Redesigning a Three-Helix Minibinder Against the Tir Chaperone CesT

The target is the Tir chaperone protein CesT, a member of a family of small bacterial proteins that look after secreted proteins before their export. Its sequence, which may be one domain of the protein, is this: MSVFAEQLSAYLDQSGLQYQQSDASDVFQMCFDSEHGINRVLVLVADDLLQIFTYPPNKVIEAHRLAIAHAVTRANFGLRIGQFELDVDDGELRYRIAVPLGDELPSSDVLDCLLPLGGAMVERYLPAFLSIIYGNEDVKLAIKAAEL

The binder is a minibinder of 92 residues, and the starting design reads: QKRRVNFEELFELAKELDADDVELDYDGVSDEEFKEEIHAFRRFLFQELDKLEDEYENGKISEEEFYEKQKQIGKFFSLLSRAVRRRFRENQ

Computed backbone of the complex, before any changes:
Amino acid sequence: MSVFAEQLSAYLDQSGLQYQQSDASDVFQMCFDSEHGINRVLVLVADDLLQIFTYPPNKVIEAHRLAIAHAVTRANFGLRIGQFELDVDDGELRYRIAVPLGDELPSSDVLDCLLPLGGAMVERYLPAFLSIIYGNEDVKLAIKAAEL
Amino acid sequence: QKRRVNFEELFELAKELDADDVELDYDGVSDEEFKEEIHAFRRFLFQELDKLEDEYENGKISEEEFYEKQKQIGKFFSLLSRAVRRRFRENQ
Repeated sequence: MSVFAEQLSAYLDQSGLQYQQSDASDVFQMCFDSEHGINRVLVLVADDLLQIFTYPPNKVIEAHRLAIAHAVTRANFGLRIGQFELDVDDGELRYRIAVPLGDELPSSDVLDCLLPLGGAMVERYLPAFLSIIYGNEDVKLAIKAAEL
Repeated sequence: QKRRVNFEELFELAKELDADDVELDYDGVSDEEFKEEIHAFRRFLFQELDKLEDEYENGKISEEEFYEKQKQIGKFFSLLSRAVRRRFRENQ
């Protein structure tokens, strides 16, 4: 287990968060409740990079991937930290934050902000994505509504 | 012509998944109350979507009924989207 993985484990333990650490040792998995359901969160500390992935429960069926790719592009343009990513091959949608590491992890105050950030962004935009997919709403208008 | 309904009436229509020809009437609702109601209604819609998925996975509804109900839920998300945009323009 890397020094960063040991530091992350200590932070999570002190924060009282429930997590699972995979056999790969540098991958931490946890679940956060939100108004749209349970988000699965993966935290990786590898190659001097901290990555936080947030996965909402929904995948995008092929028929809607181009529309959601357009929506993701519009949403991302205004984001300050992290971005949405869509795997066009299988429809997986996620939010990704990546932070280069120096000698140590970000402070606990910074980690307290970063860990829930993806869930907050999913909460903000998921209604727009569902309006596009199931409600047949125009992509530009749906994203505008989410950002108001 | 669309039927105008307040938030309380909209919740009742959503329980029946009846989104057709409906427009939200938010007259007299403050900005803070509007935001709270929109968030509350979105939570309700997500709960309904979860219930719908469970019913389908347990074989309680057909594939056609599942997709049709998803579409109705989506129309409510679109209705909220339009209401948010309209309110924003009115507050400019």

Every structure here is a computed model, and whether a mutation strengthens or weakens binding is likewise a prediction that no experiment has checked.

In the starting model, helices 2 and 3 of the binder lie against the target. From helix 2, the binder's Phe46 sits among the target's His36, Leu126, Pro127 and Leu130, with Arg42 against Pro127 and Arg43 against Glu35. From helix 3, Phe77 covers Pro127, Leu130 and Ser131, while Gln70 hydrogen-bonds to Tyr134. Ser78 hydrogen-bonds to Ser131 and to the backbone of Gly135, and Ser81 hydrogen-bonds to Glu137. Farther along, Arg85 forms a salt bridge with Glu137, hydrogen-bonds to the backbone of Leu141 and lies over Ala145 and Leu148. Val84 and Phe88 also rest on Leu148. The site is therefore a greasy surface edged with acidic residues. This design is the first baseline.

The first mutant carries Phe46Tyr, which adds a hydroxyl to the ring that lies among the target's His36, Leu126, Pro127 and Leu130. The change is thought to leave this binder far less able to bind the target, so the baseline stays as it is. The model gives no reliable placement for Tyr46, so its contacts cannot be read. One possible reason is that the added polar group is unwelcome in a mostly greasy pocket.

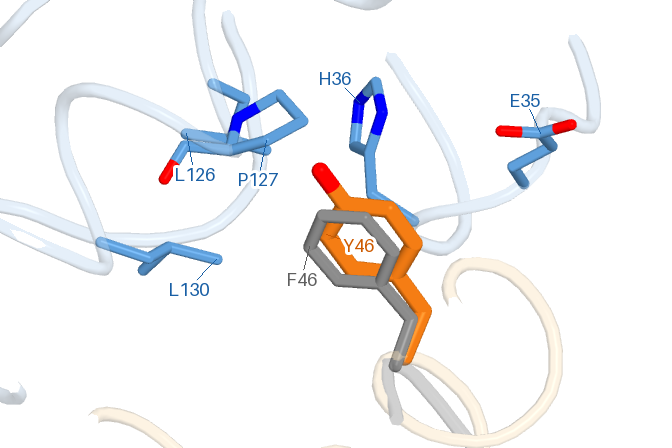
Close-up of Phe46Tyr, with the old side chain in gray, the new one in orange and the target's Glu35, His36, Leu126, Pro127 and Leu130 in blue. Throughout, dashed lines are the polar contacts of just the one model drawn; the text counts only contacts that most of the models share.

The next mutant combines Phe46Val with Glu53Lys. Phe46 fills the pocket just described, while Glu53, also on helix 2, only grazes the target's Asn58. With the pair in place, binding to the target drops sharply, per the model, and the baseline is kept. Neither new side chain can be placed with confidence. Valine is much smaller than phenylalanine and may leave the pocket underfilled, but the pair alone cannot show which mutation does the harm.

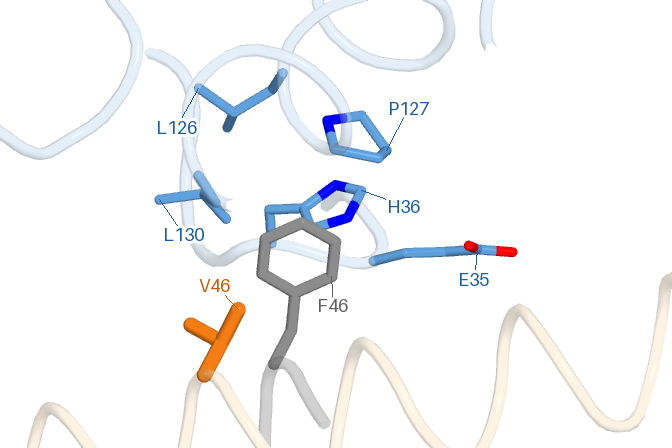
Close-up of Phe46Val beside the target's Glu35, His36, Leu126, Pro127 and Leu130.

Phe46Met puts a flexible, unbranched side chain where the aromatic ring meets the target's His36, Leu126, Pro127 and Leu130. One would expect this mutant, compared with the baseline, to bind the target much more weakly, and it is set aside. Again the model offers no trustworthy position for the new residue. Methionine is greasy enough for the site, so the loss may reflect the missing flat ring.

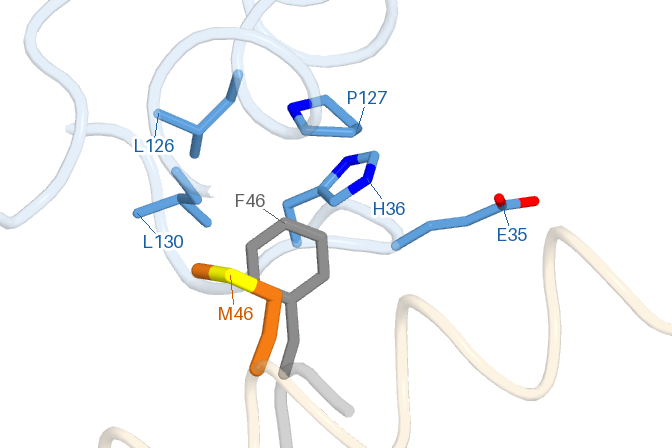
Close-up of Phe46Met beside the target's Glu35, His36, Leu126, Pro127 and Leu130.

Glu53Lys is now made alone, reversing the charge of a helix 2 residue that lightly touches the target's Asn58. The change seems to hurt, according to the prediction, and the baseline is unchanged. Lys53 does gain a hydrogen bond to Asn58, but over on helix 3 the binder's Ser78 loses its hydrogen bond to the target's Ser131. The contacts show a trade of one polar interaction for another and do not explain why the balance is unfavorable.

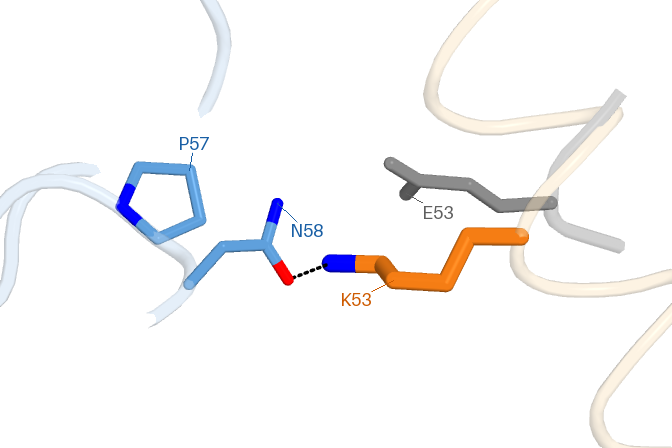
Close-up of Glu53Lys beside the target's Pro57 and Asn58.

Lys75Tyr exchanges a charged side chain on helix 3 for a bulky aromatic one. Lys75 has only slight contact with the target's Gly135. The mutant is thought to be less able to bind the target than the baseline, which therefore stands. Tyr75 touches Gly135 no more firmly than lysine does, and the binder's nearby Ser78 loses its hydrogen bonds to Ser131 and to the backbone of Gly135. The bulk of the ring may disturb its surroundings without earning a contact of its own.

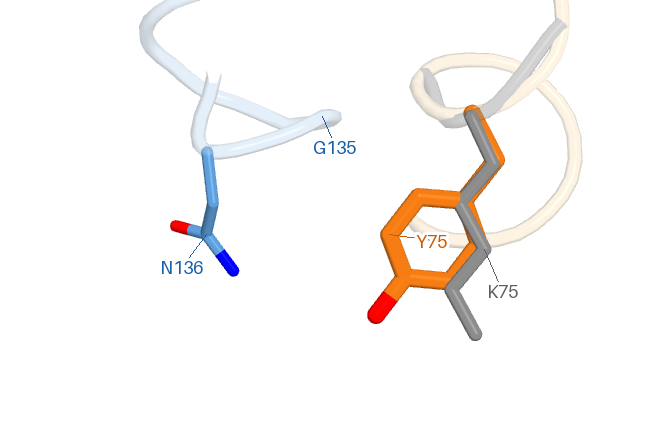
Close-up of Lys75Tyr beside the target's Gly135 and Asn136.

Ser78Ala removes a hydroxyl from helix 3. In the baseline, Ser78 hydrogen-bonds to the target's Ser131 and to the backbone of Gly135, and it also lies against Glu137. With alanine tried here, binding to the target rises, per the model, and Ser78Ala is carried forward into a new baseline. Ala78 still lies against Glu137 but makes neither hydrogen bond. The contacts alone would not suggest a gain; perhaps the serine hydroxyl costs more to strip of water than its hydrogen bonds repay.

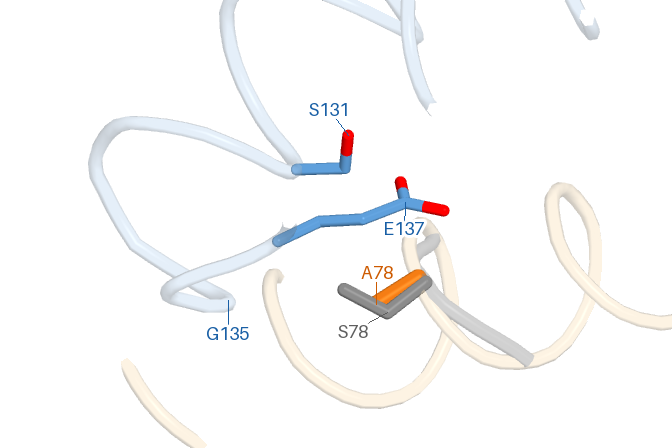
Close-up of Ser78Ala beside the target's Ser131, Gly135 and Glu137.

Phe46Tyr returns, this time in the baseline that carries Ala78. Phe46 still packs among the target's His36, Leu126, Pro127 and Leu130. One would expect this mutant, compared with the baseline, to bind the target more tightly, and Tyr46 joins Ala78 in the new baseline. The ring keeps His36, Leu126 and Leu130, gives up Pro127 and gains Glu35. Tyrosine can offer both a greasy ring and a polar tip, which may suit a pocket with an acidic residue at its edge. The same mutation is predicted to fail when residue 78 is serine, and the contacts do not say why.

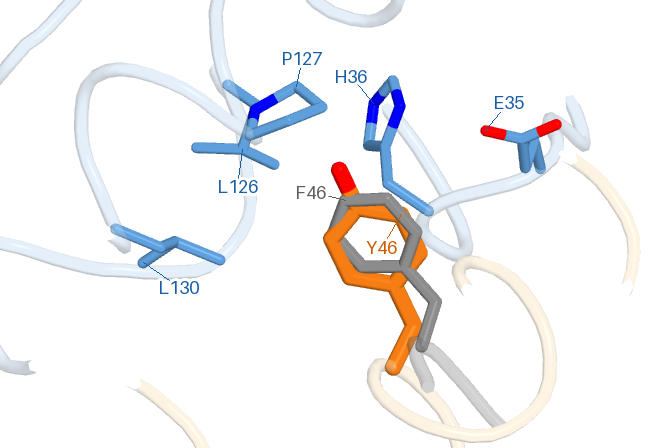
Close-up of Phe46Tyr in the Ala78 background, beside the target's Glu35, His36, Leu126, Pro127 and Leu130.

Arg85Ile replaces a long, positively charged residue on helix 3. Arg85 forms a salt bridge with the target's Glu137, hydrogen-bonds to the backbone of Leu141 and packs against Leu141 and Ala145. The change seems to hurt badly, in the model's estimate, and the baseline stays. Ile85 still covers Leu141 and Ala145 and also reaches Lys144. The binder's Arg82 takes up a salt bridge with Glu137, and its Leu49 gains Leu130, but Ser81 and His39 lose their hydrogen bonds to Glu137 and Glu35, and Arg89 now sits near the like-charged Lys144. Isoleucine supplies grease but no charge or hydrogen bond, and the new contacts apparently do not make up for that.

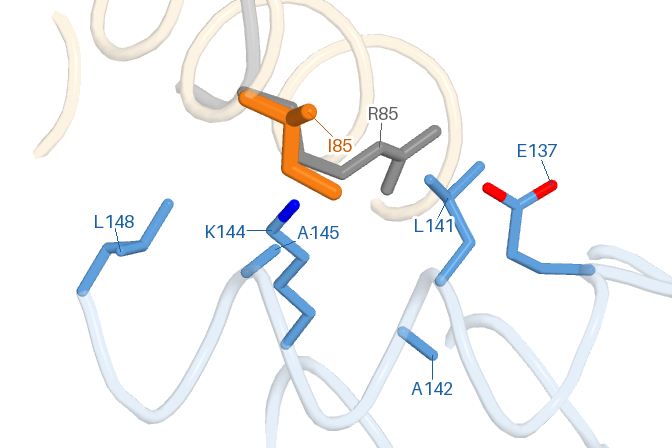
Close-up of Arg85Ile beside the target's Glu137, Leu141, Ala142, Lys144, Ala145 and Leu148.

Another mutant pairs Arg42Phe with Arg85Met. Arg42, on helix 2, packs against the target's Pro127, while Arg85 has the salt bridge, hydrogen bond and packing described above. Together the mutations are thought to leave this binder far less able to bind the target, so neither is kept. The model gives no dependable position for Phe42 or Met85. Both mutations remove a positive charge from a binder that faces acidic residues, which may matter, but the result cannot be assigned to either one.

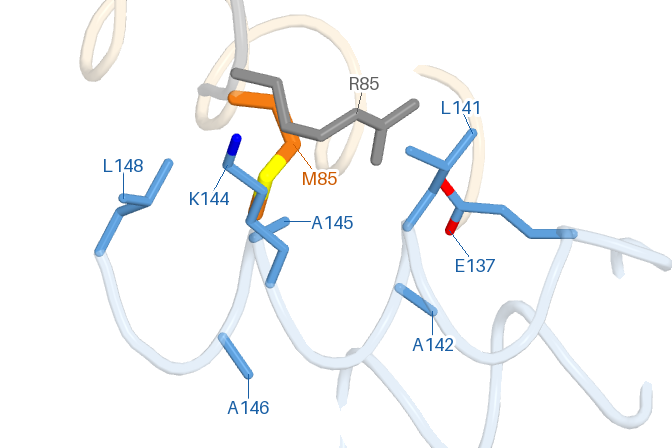
Close-up of Arg85Met, laid onto the earlier design's pose, beside the target's Glu137, Leu141, Ala142, Lys144, Ala145, Ala146 and Leu148.

Phe66Lys and Val84Lys come next, together and both on helix 3. Phe66 has no lasting contact with the target, and Val84 packs against Leu148. With both lysines in place, binding to the target rises, per the model, and the pair enters the baseline. Lys84 exchanges the packing on Leu148 for a hydrogen bond to the backbone of Ala145, while Lys66 still has no lasting contact. Elsewhere, the binder's Arg42 forms a salt bridge with Glu35, and Tyr67 settles against Ile61 and Tyr134, though Gln70 loses its hydrogen bond to Tyr134. The new polar contacts may contribute, but the credit cannot be divided between the two mutations.

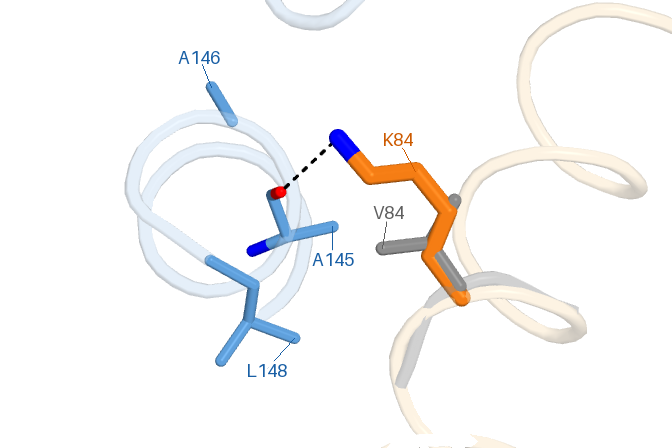
Close-up of Val84Lys beside the target's Ala145, Ala146 and Leu148.

In this baseline, Tyr46 lies against the target's Glu35, His36, Leu126 and Leu130. Tyr46Val trims it to a small, branched side chain. One would expect the mutant, compared with the baseline, to bind the target much more weakly, and the baseline keeps its tyrosine. Val46 holds no lasting contact with the target. The likely reason is size: valine is too short to replace what the ring was covering.

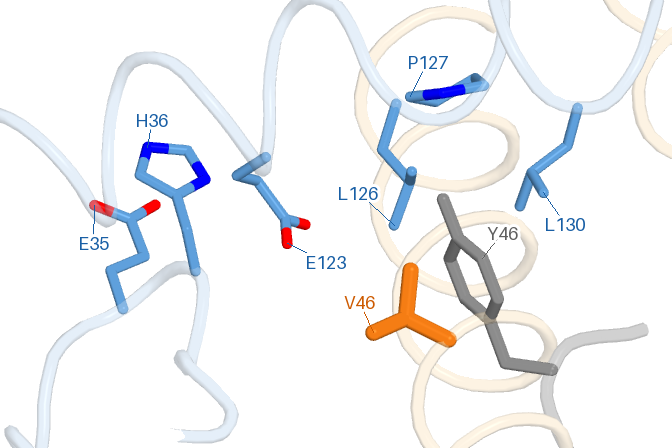
Close-up of Tyr46Val beside the target's Glu35, His36, Glu123, Leu126, Pro127 and Leu130.

Arg42Gln removes a positive charge from helix 2, where Arg42 forms a salt bridge with the target's Glu35 and packs against Pro127. The change seems to do nothing much to predicted binding, and the baseline is left as it was. Gln42 still packs against Pro127, and the binder's neighboring Arg43 now forms the salt bridge with Glu35. That substitution of one arginine for another probably explains the even result.

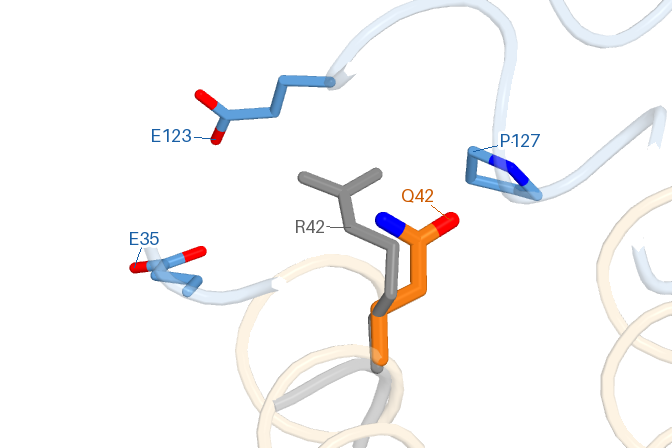
Close-up of Arg42Gln beside the target's Glu35, Glu123 and Pro127.

Arg43Ala cuts back that neighboring arginine, which in the baseline has only a glancing contact with the target's Glu35. The mutant is thought to be about as able to bind the target as the baseline, which is retained. Ala43 makes no lasting contact. Little was there to lose, since in the baseline it is the binder's Arg42 that pairs with Glu35.

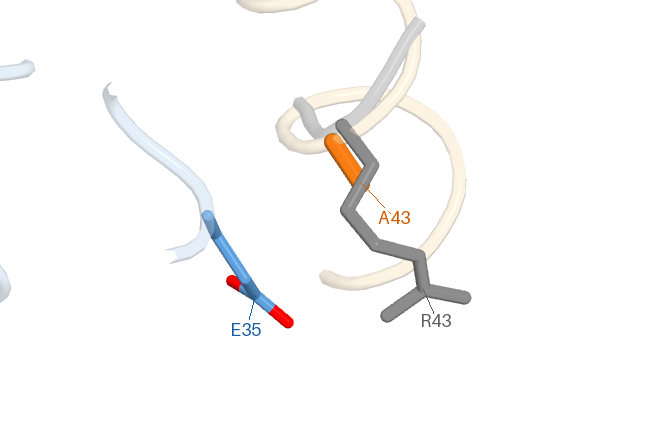
Close-up of Arg43Ala beside the target's Glu35.

Tyr46Lys puts a positive charge where the tyrosine ring meets Glu35, His36, Leu126 and Leu130 of the target. With lysine tried here, binding to the target drops sharply, per the model, and the baseline holds. Lys46 keeps only His36. The binder's Arg42 loses its salt bridge with Glu35, and Tyr67 comes away from Ile61 and Tyr134. New contacts from His39 to Glu35, and from Lys84 to Leu148 and its backbone, do not compensate. A charged side chain is probably a poor partner for the leucines here, even with an acidic residue nearby.

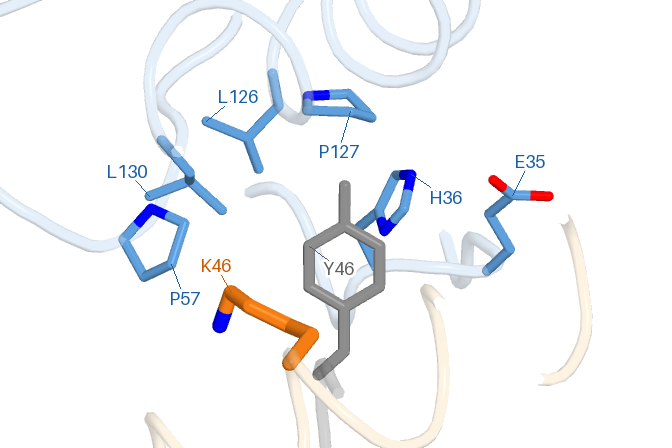
Close-up of Tyr46Lys beside the target's Glu35, His36, Pro57, Leu126, Pro127 and Leu130.

Tyr46Met tests an uncharged, flexible side chain against the same target residues, Glu35, His36, Leu126 and Leu130. One would expect this mutant, compared with the baseline, to bind the target much more weakly, and it is not adopted. Met46 still packs against His36, Leu126 and Leu130, and loses only Glu35. So modest a change in contacts does not account for so large a predicted loss, although the absence of an aromatic ring may be part of it.

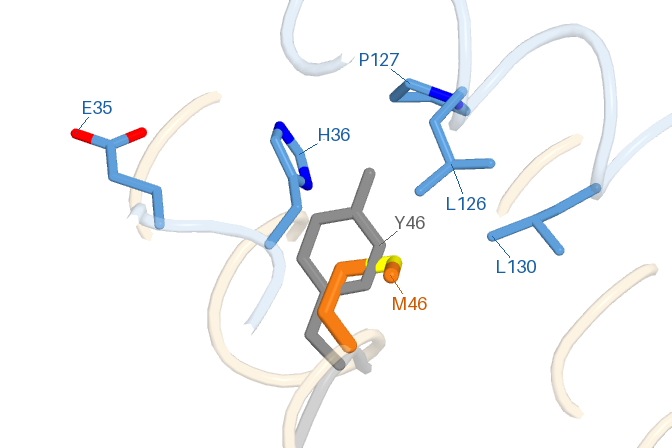
Close-up of Tyr46Met beside the target's Glu35, His36, Leu126, Pro127 and Leu130.

Lys75Phe returns to the helix 3 position that lightly touches the target's Tyr134 and Gly135. The change seems to hurt, as far as the model can tell, and Lys75 remains in the baseline. Phe75 makes the same faint contacts as lysine. The binder's Lys84 gains packing on Leu148, but Ala78 loses its contact with Glu137. As with tyrosine here, a bulky ring appears to unsettle the area without gaining a firm hold.

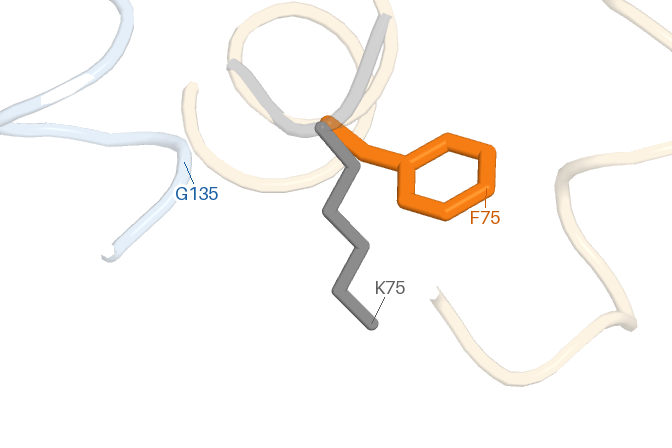
Close-up of Lys75Phe beside the target's Gly135.

Tyr46Leu offers the target's Glu35, His36, Leu126 and Leu130 a greasy side chain without a ring. The mutation is thought to leave this binder far less able to bind the target, and the baseline stands. Leu46 keeps His36 and Leu126 but loses Glu35 and Leu130. The binder's Arg42 shifts its salt bridge from Glu35 to Glu123, Gln70 gains a hydrogen bond to Tyr134, and Tyr67 loses Ile61. Greasiness without the breadth of a ring seems not to be enough.

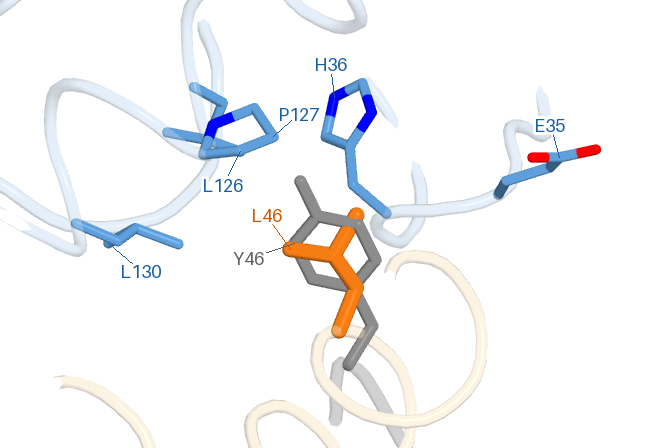
Close-up of Tyr46Leu beside the target's Glu35, His36, Leu126, Pro127 and Leu130.

Gly74Tyr places a large ring on helix 3 at a residue that only skims the target's Leu130, Ser131, Tyr134 and Gly135. With tyrosine tried here, binding to the target drops sharply, per the model, and the mutation is rejected. No reliable placement emerges for Tyr74. Glycine has no side chain, so there may simply be no room for a large one so close to the target.

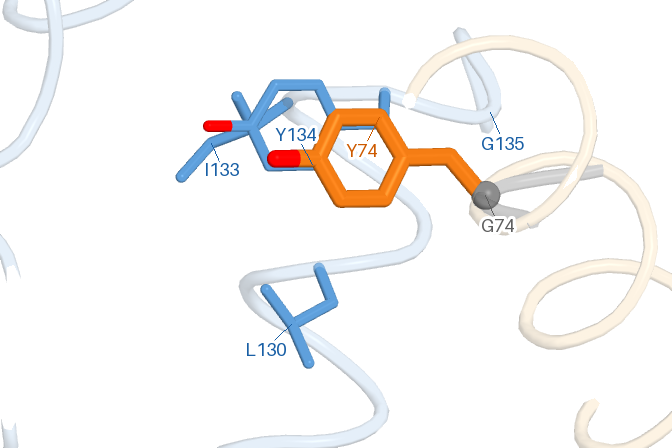
Close-up of Gly74Tyr, laid onto the earlier design's pose, beside the target's Leu130, Ile133, Tyr134 and Gly135.

The best design is therefore the baseline carrying Phe46Tyr, Phe66Lys, Ser78Ala and Val84Lys, which is predicted to bind far better than the starting design: QKRRVNFEELFELAKELDADDVELDYDGVSDEEFKEEIHAFRRFLYQELDKLEDEYENGKISEEEKYEKQKQIGKFFALLSRAKRRRFRENQ

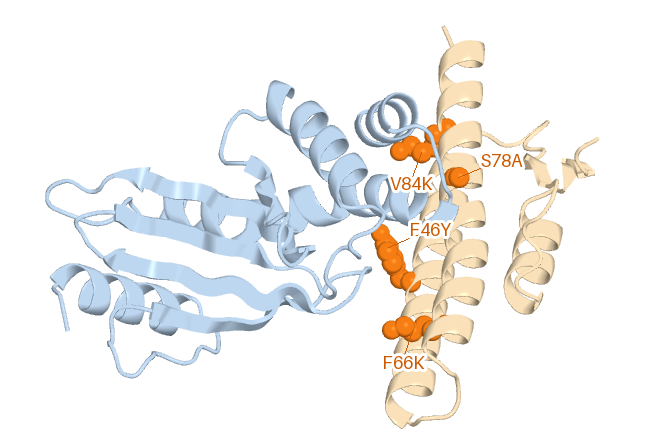
The whole final complex, with the target in pale blue, the binder in pale orange and the side chains that differ from the start as orange spheres.

Taken together, the predictions favor a binder that puts an aromatic residue at position 46, against the target's His36, Leu126 and Leu130. Tyrosine is preferred once residue 78 is alanine, but not when it is serine. Valine, methionine, leucine and lysine are all predicted to be much worse there. At position 78, small and nonpolar is favored over serine, despite the hydrogen bonds given up.

The acidic residues call for positive charge. Arg85 pairs with Glu137 and also reaches the backbone of Leu141; isoleucine is a poor substitute, and methionine fails too, though only alongside a change at position 42. Near Glu35, Arg42 and Arg43 seem able to cover for each other, since either can be changed alone at little predicted cost. Losing both at once is untested. Lysine at position 84 can hydrogen-bond to the backbone of Ala145, but its benefit is known only in combination with Lys66.

Phe77, against Pro127, Leu130 and Ser131, and Phe88, against Leu148, supply further greasy contact in the final model, while Tyr67 meets Ile61, His64 and Tyr134. No mutant tests these three, so their importance is inferred from contacts alone.

What the predictions advise against is bulk where helix 3 passes close to Gly135: large rings at positions 74 and 75 are both unfavorable. They also give no support to Glu53Lys, a reminder that gaining a hydrogen bond does not guarantee better predicted binding.